# Shaping a minibinder against a GatB/YqeY domain protein

A tyrosine, with its broad ring and hydrogen-bonding hydroxyl, is the landmark of this site on a GatB/YqeY domain-containing protein from Aestuariimicrobium. A histidine and a leucine sit nearby, and charged residues lie to either side.

Target sequence: MTIRDQIQSALTEAMKAQDTVAVGALRSALSAIGNAEALPVSIVPSAGAIESAVAFGSGESDRLLLDDDQQREVVEKEVAEREAAITHYDELGRSDASEKLRAEVATLRDLLAGRPHEA

Starting binder, a helical protein of 65 residues: SLSEDEIEELADDAFRALARIKRAEDPEEKERNKRRLRRMIKILRREASSPDIKRDVEALFNGIN

Co-folded model of the target and the binder:
Amino acid sequence: MTIRDQIQSALTEAMKAQDTVAVGALRSALSAIGNAEALPVSIVPSAGAIESAVAFGSGESDRLLLDDDQQREVVEKEVAEREAAITHYDELGRSDASEKLRAEVATLRDLLAGRPHEA
Amino acid sequence: SLSEDEIEELADDAFRALARIKRAEDPEEKERNKRRLRRMIKILRREASSPDIKRDVEALFNGIN
């Protein structure tokens, strides 16, 4: 079970709870993972033209799906970006905006801390 | 024109872009994010009417320079 799967489950629960802040953060994280999976394949026209340096083995026919560790790295970047924005909002006295971002960070950090296969 | 919710979301996106600029070690990534941030600032400056958003725009502009 990957962090993407956990995000999808958390998104369903956030939508049921009408927690729009959590919904926004979770959708943003899913989009970030999807964007990372879409990168560079469209640049290399399938031929594996160079020494297969991009992909090990038989190669370029494989999809660029991220494994769980790579997905978690994407989510960690989403957290770091929000934490930096919190600093800017705090300096501006925008506690409404910084509190929203803190809630988003808490949502994402709970996912990063959890390994879901416990039951 | 953008709604108030869309303007606030764009401001959040702009501060996150500023964070990406400050974290980037790759000069090309840094420049891409600077171009995106400048576009976001231009839109926010045109669309924003609230004092809070106008202060955000000034902070973003100062942060990129």

All structures and outcomes here come from models, so experiments could tell a different story. Each trial alters the parent sequence, meaning the best binder so far. At the outset, the binder has no reliably modelled position on the target.

## The binder's helical framework

Trial 1 changes Asp56 to Glu, in helix 3, and is predicted to destabilize the complex. The side chain grows longer and keeps its charge, but neither version docks convincingly, so contacts offer no explanation.

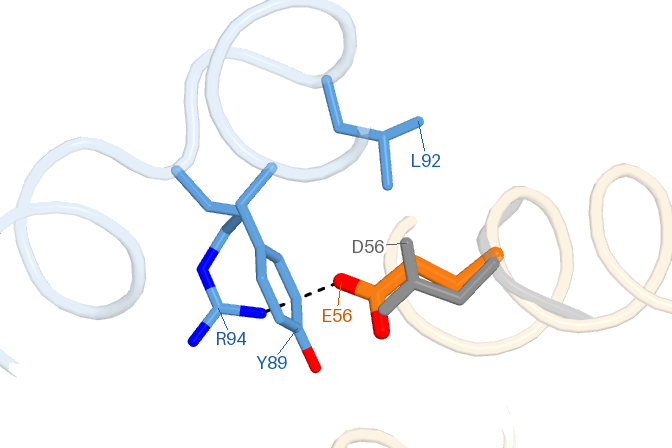
Asp56 to Glu near target Tyr89, Leu92 and Arg94, with the old binder overlaid on the new pose, the old side chain gray, the new one orange and target residues blue. In every panel, a dashed line is a polar contact in that particular model; the text follows the consensus of the predictions, so the two can differ.

Trial 2 combines Asp12 to His and Phe15 to Leu in helix 1 with Arg55 to Ile in helix 3. The predicted effect is destabilizing. Two charges and a phenyl ring go at once, and the placement remains uncertain.

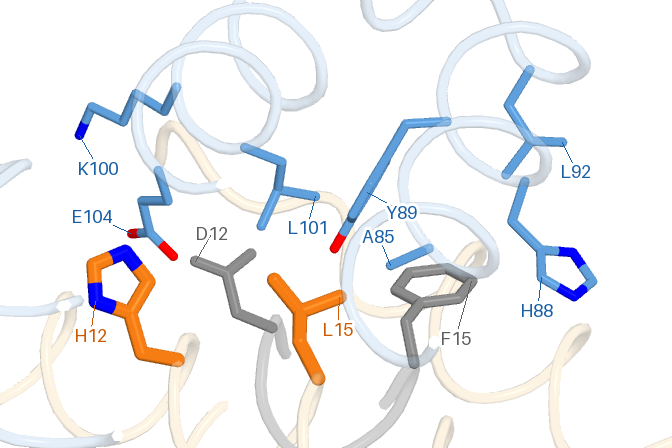
Phe15 to Leu and Asp12 to His, near target His88, Tyr89 and Lys100.

In trial 3, Phe15 to Met and Arg20 to Asp are predicted to destabilize the complex. A flexible chain replaces a ring and a charge is reversed, again without a dependable pose to interpret.

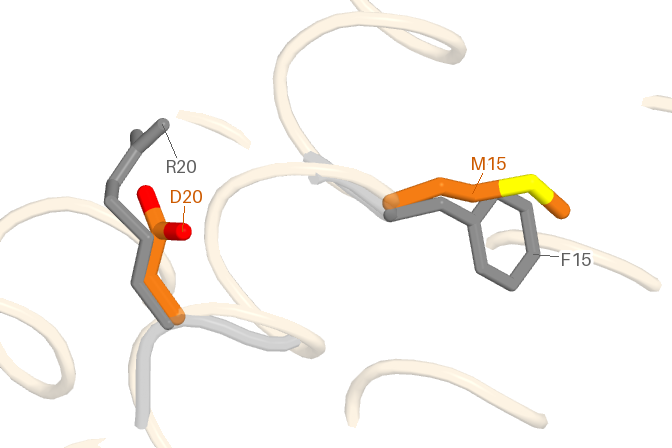
Phe15 to Met and Arg20 to Asp, with the old binder overlaid on the new pose and no target residue close enough to show.

Trial 4 makes Asp12 to Leu, Ala19 to Ile and Ile53 to Gln, for a predicted loss of stability. Helix 1 becomes more hydrophobic, yet the binder still finds no definite position. The starting design remains the parent sequence.

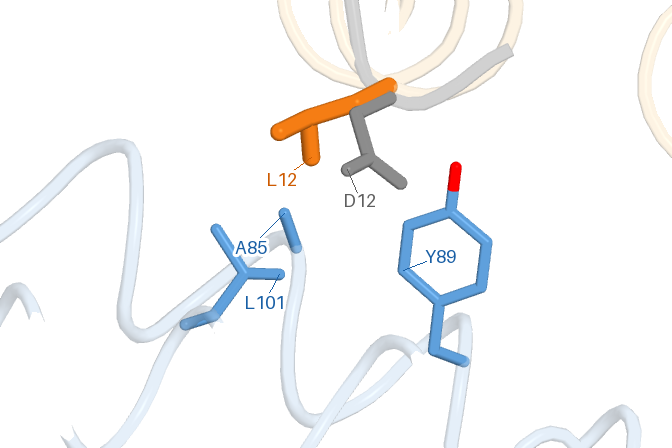
Asp12 to Leu near target Ala85, Tyr89 and Leu101, with the old binder overlaid on the new pose.

Trial 5 pairs Asp5 to Glu with Arg23 to Ala, both in helix 1, and is predicted to stabilize the complex. A pose now emerges, although neither new residue touches the target consistently, so their contacts do not explain the gain. Both changes enter the parent sequence.

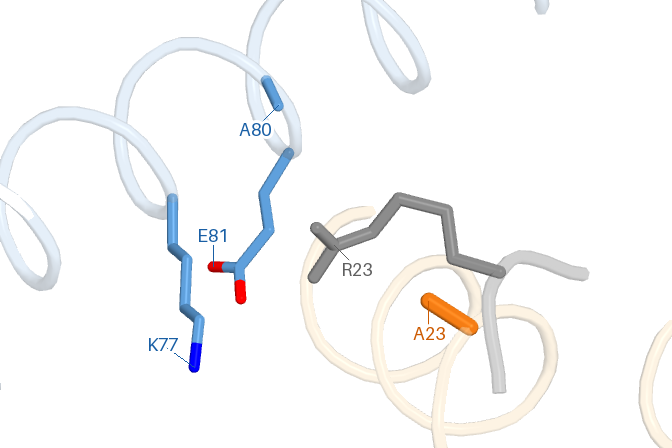
Arg23 to Ala near target Lys77, Ala80 and Glu81.

## The target's Arg82 and the Leu92 side

Trial 6, Arg16 to His, is predicted to destabilize the complex greatly. The binder's Arg16, in helix 1, rests against target Glu81 and Arg82, bringing two positive charges together. Histidine should ease that repulsion, yet the pose becomes unreliable. Its short, polar ring may be a poor substitute for arginine's hydrocarbon stem.

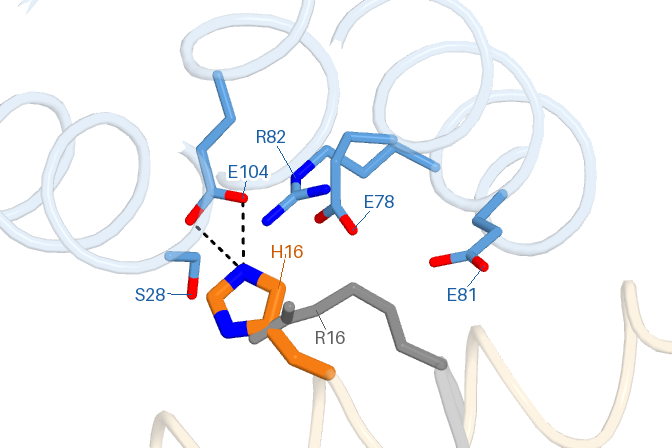
Arg16 to His near target Glu78, Glu81 and Arg82.

With Arg36 to Leu, Asp56 to Glu and Ala59 to Leu, trial 7 brings a large predicted destabilization. In the parent sequence, Arg36 on helix 2 makes no lasting target contact, Asp56 forms a salt bridge with the target's loop residue Arg94, and Ala59 lies against target Leu92. The variant has no trustworthy pose. Larger side chains at 56 and 59 may crowd this region, but no change is isolated.

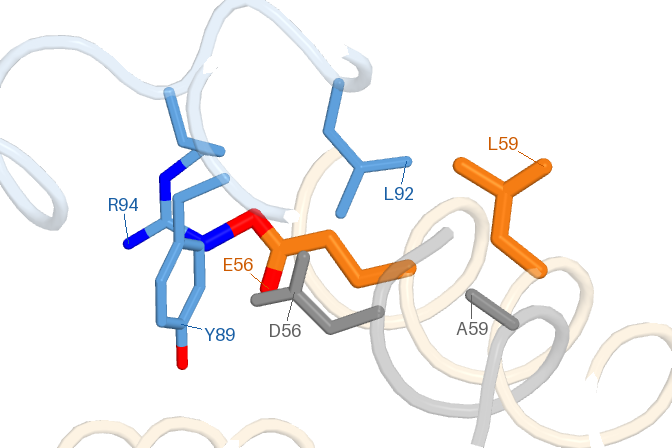
Asp56 to Glu and Ala59 to Leu, near target Tyr89, Leu92 and Arg94.

Trial 8 joins Glu8 to Leu with Arg16 to His and is predicted to destabilize the complex severely. Replacing Glu8 removes a negative charge near target Asp96, but the docking again loses definition. His16 alone is enough for such a failure, so little can be learned about Leu8.

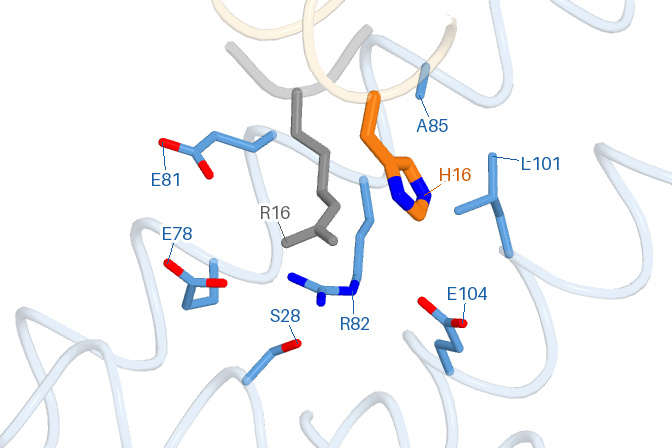
Arg16 to His near target Glu81, Arg82 and Ala85.

In trial 9, Arg16 to Ile is predicted to stabilize the complex greatly. Isoleucine keeps the packing against target Glu81 and Arg82 without the like-charge encounter. Elsewhere, binder Phe15 reaches target Leu92, and binder Glu29 gains a salt bridge to target Lys77. Given the histidine result, losing the charge seems insufficient: the position probably also needs a nonpolar surface against the stems of those target side chains. Ile16 is carried forward.

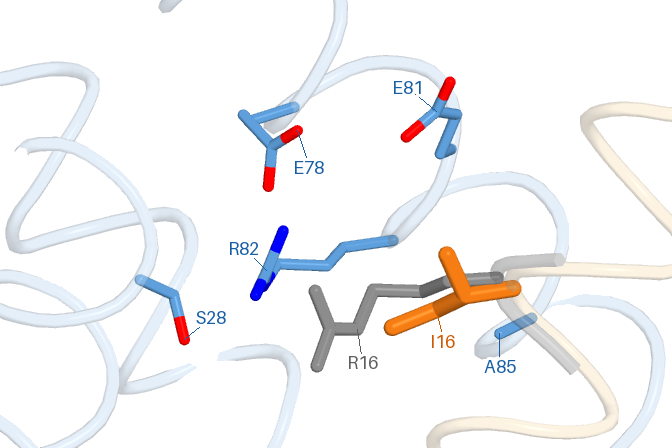
Arg16 to Ile near target Glu81, Arg82 and Ala85.

## Around the target's Arg94 and Lys100

Trial 10 introduces Glu9 to Asn, Ile53 to Val and Asp56 to Ser, which together are predicted to stabilize the complex. Where Glu9 only grazes target Lys100, Asn9 hydrogen-bonds to it. Val53, like the isoleucine, just brushes target Arg94, while Ser56 replaces the salt bridge to Arg94 with a hydrogen bond. Binder Phe15 loses target Leu92, and binder Asp52 loses its own salt bridge to Arg94. Neutral polar groups seem adequate beside these basic residues, though the credit cannot be divided. All three changes are kept.

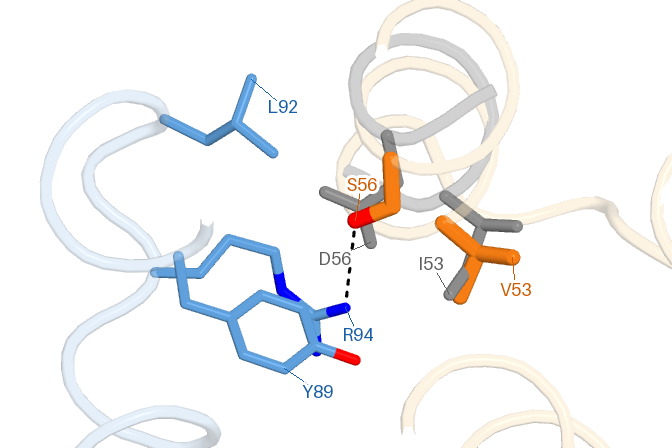
Asp56 to Ser and Ile53 to Val, near target Tyr89, Leu92 and Arg94.

Leu10 to Tyr, in trial 11, is predicted to destabilize the complex. Neither residue at this helix 1 position engages the target steadily. Binder Asp12 gains packing against target Tyr89 and the Asp52 salt bridge returns, so the contacts leave the decline unexplained.

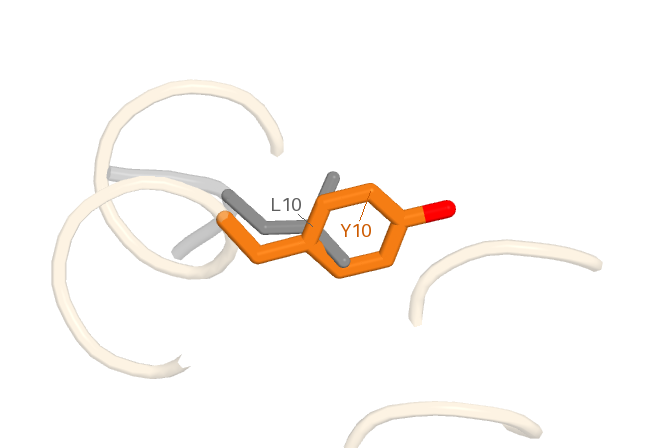
Leu10 to Tyr, with no target residue close enough to show.

Trial 12 tests Ser56 to Tyr, and the prediction is a less stable complex. Tyrosine retains the hydrogen bond to target Arg94 and adds packing against target Tyr89 and Leu92. The same Asp12 and Asp52 contacts appear as in trial 11, while binder Ile16 loses target Glu81. The bulky ring may shift the binder unfavorably despite its added contacts. Ser56 stays.

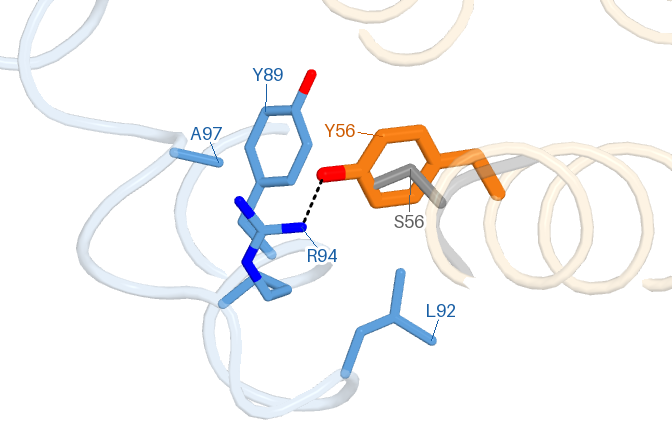
Ser56 to Tyr among target Tyr89, Leu92, Arg94 and Ala97.

## The face around the target's His88 and Tyr89

In trial 13, Phe15 to Thr with Arg20 to Leu is predicted to destabilize the complex sharply. The parent's Phe15 covers target Ala85, His88 and Tyr89, while its Arg20 forms salt bridges with target Glu78 and Glu81 and packs against the latter. Threonine is too small to cover that surface, leucine cannot pair with acids, and the pose becomes uncertain. Either loss could be responsible.

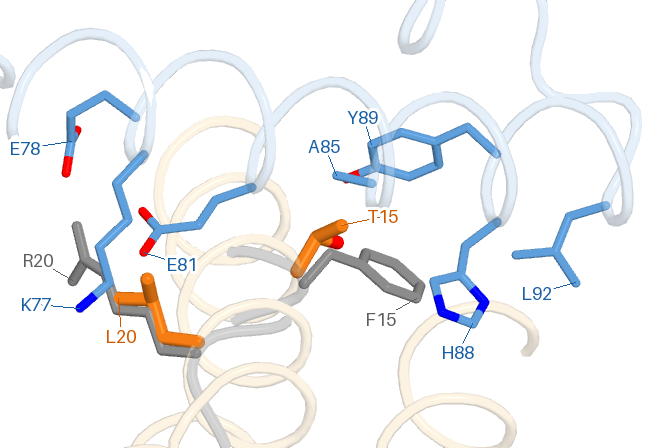
Phe15 to Thr and Arg20 to Leu near target Glu78, Glu81, His88 and Tyr89, with the variant overlaid on the earlier design's pose.

Trial 14 changes Leu18 to Ala and is predicted to stabilize the complex. Leucine leans on target His88, whereas alanine makes no steady contact. Binder Phe15 trades target Ala85 for Leu92, Asp52 gains a backbone hydrogen bond with target Arg94, and Ile16 loses target Glu81. Trimming the side chain may let helix 1 settle more comfortably. Ala18 joins the parent sequence.

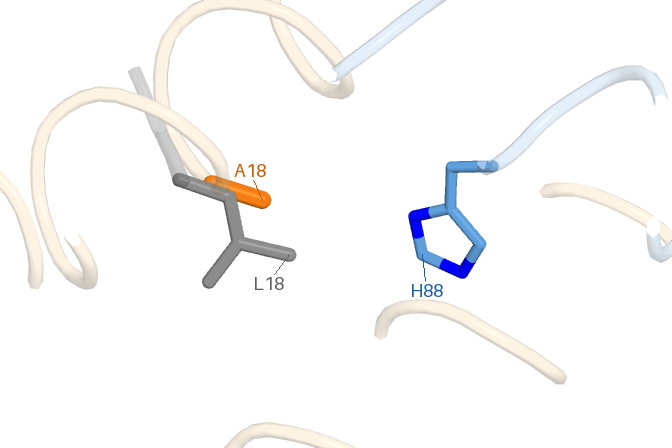
Leu18 to Ala beside target His88.

Trial 15, Phe61 to His, leaves the predicted stability essentially unchanged. Neither ring at this helix 3 position makes a lasting target contact, and Phe61 is retained.

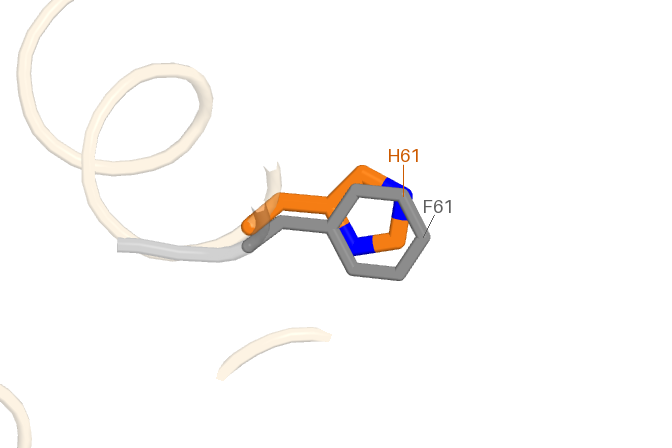
Phe61 to His, with no target residue close enough to show.

Trial 16 combines Ala11 to Asn, Ile16 to Asn and Ala59 to Lys, and is predicted to destabilize the complex greatly. In the parent sequence, Ala11 skims target Tyr89, Ile16 packs against target Arg82, and Ala59 meets target Leu92. With all three made polar, no reliable pose remains. Lost nonpolar packing is a plausible cause, though no single change can be blamed.

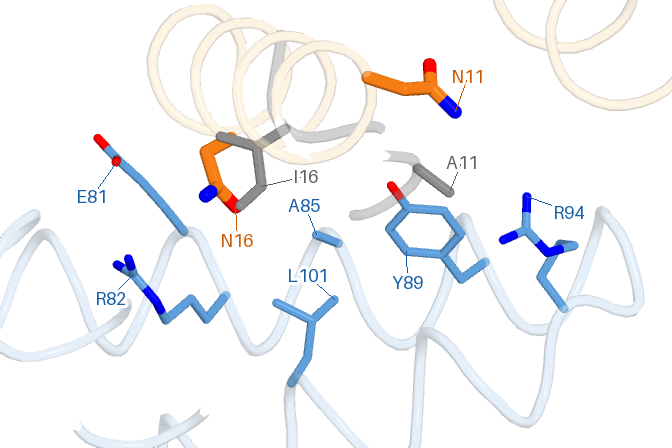
Ile16 to Asn and Ala11 to Asn, near target Glu81, Arg82 and Tyr89.

## The whole interface

The best design comes from trial 14 and carries Glu5, Asn9, Ile16, Ala18, Ala23, Val53 and Ser56. Its interface is confidently modelled, and the complex is predicted to be far more stable than at the start.

Final binder: SLSEEEIENLADDAFIAAARIKAAEDPEEKERNKRRLRRMIKILRREASSPDVKRSVEALFNGIN

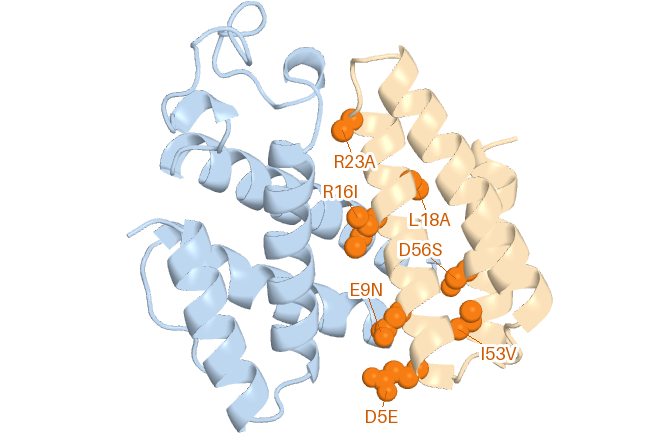
The final complex, with the target pale blue, the binder pale orange and side chains that differ from the start as orange spheres.

The predictions favor a nonpolar center on the binder: an aromatic Phe15 against target His88, Tyr89 and Leu92, an uncharged, aliphatic Ile16 against Arg82, and small alanines at 19 and 59 against Glu81 and Leu92. Binder Asp12 hydrogen-bonds to target Tyr89, packs against it and Leu101, and forms a salt bridge with Lys100. Of these positions, only 16 is tested alone.

Around that center, the models favor complementary polar groups. Binder Arg20 pairs with target Glu78 and Glu81, Glu29 with Lys77, and Asn9 with Lys100. Binder Ser56 and Asp52 hold target Arg94, although Asp52 remains near the like-charged target Asp96.

The predictions argue against a positive or polar residue at binder position 16, a bulky ring at 56, tyrosine at 10 and leucine in place of alanine at 18. On this surface, a well-fitting small side chain can be favored over a larger one that touches more.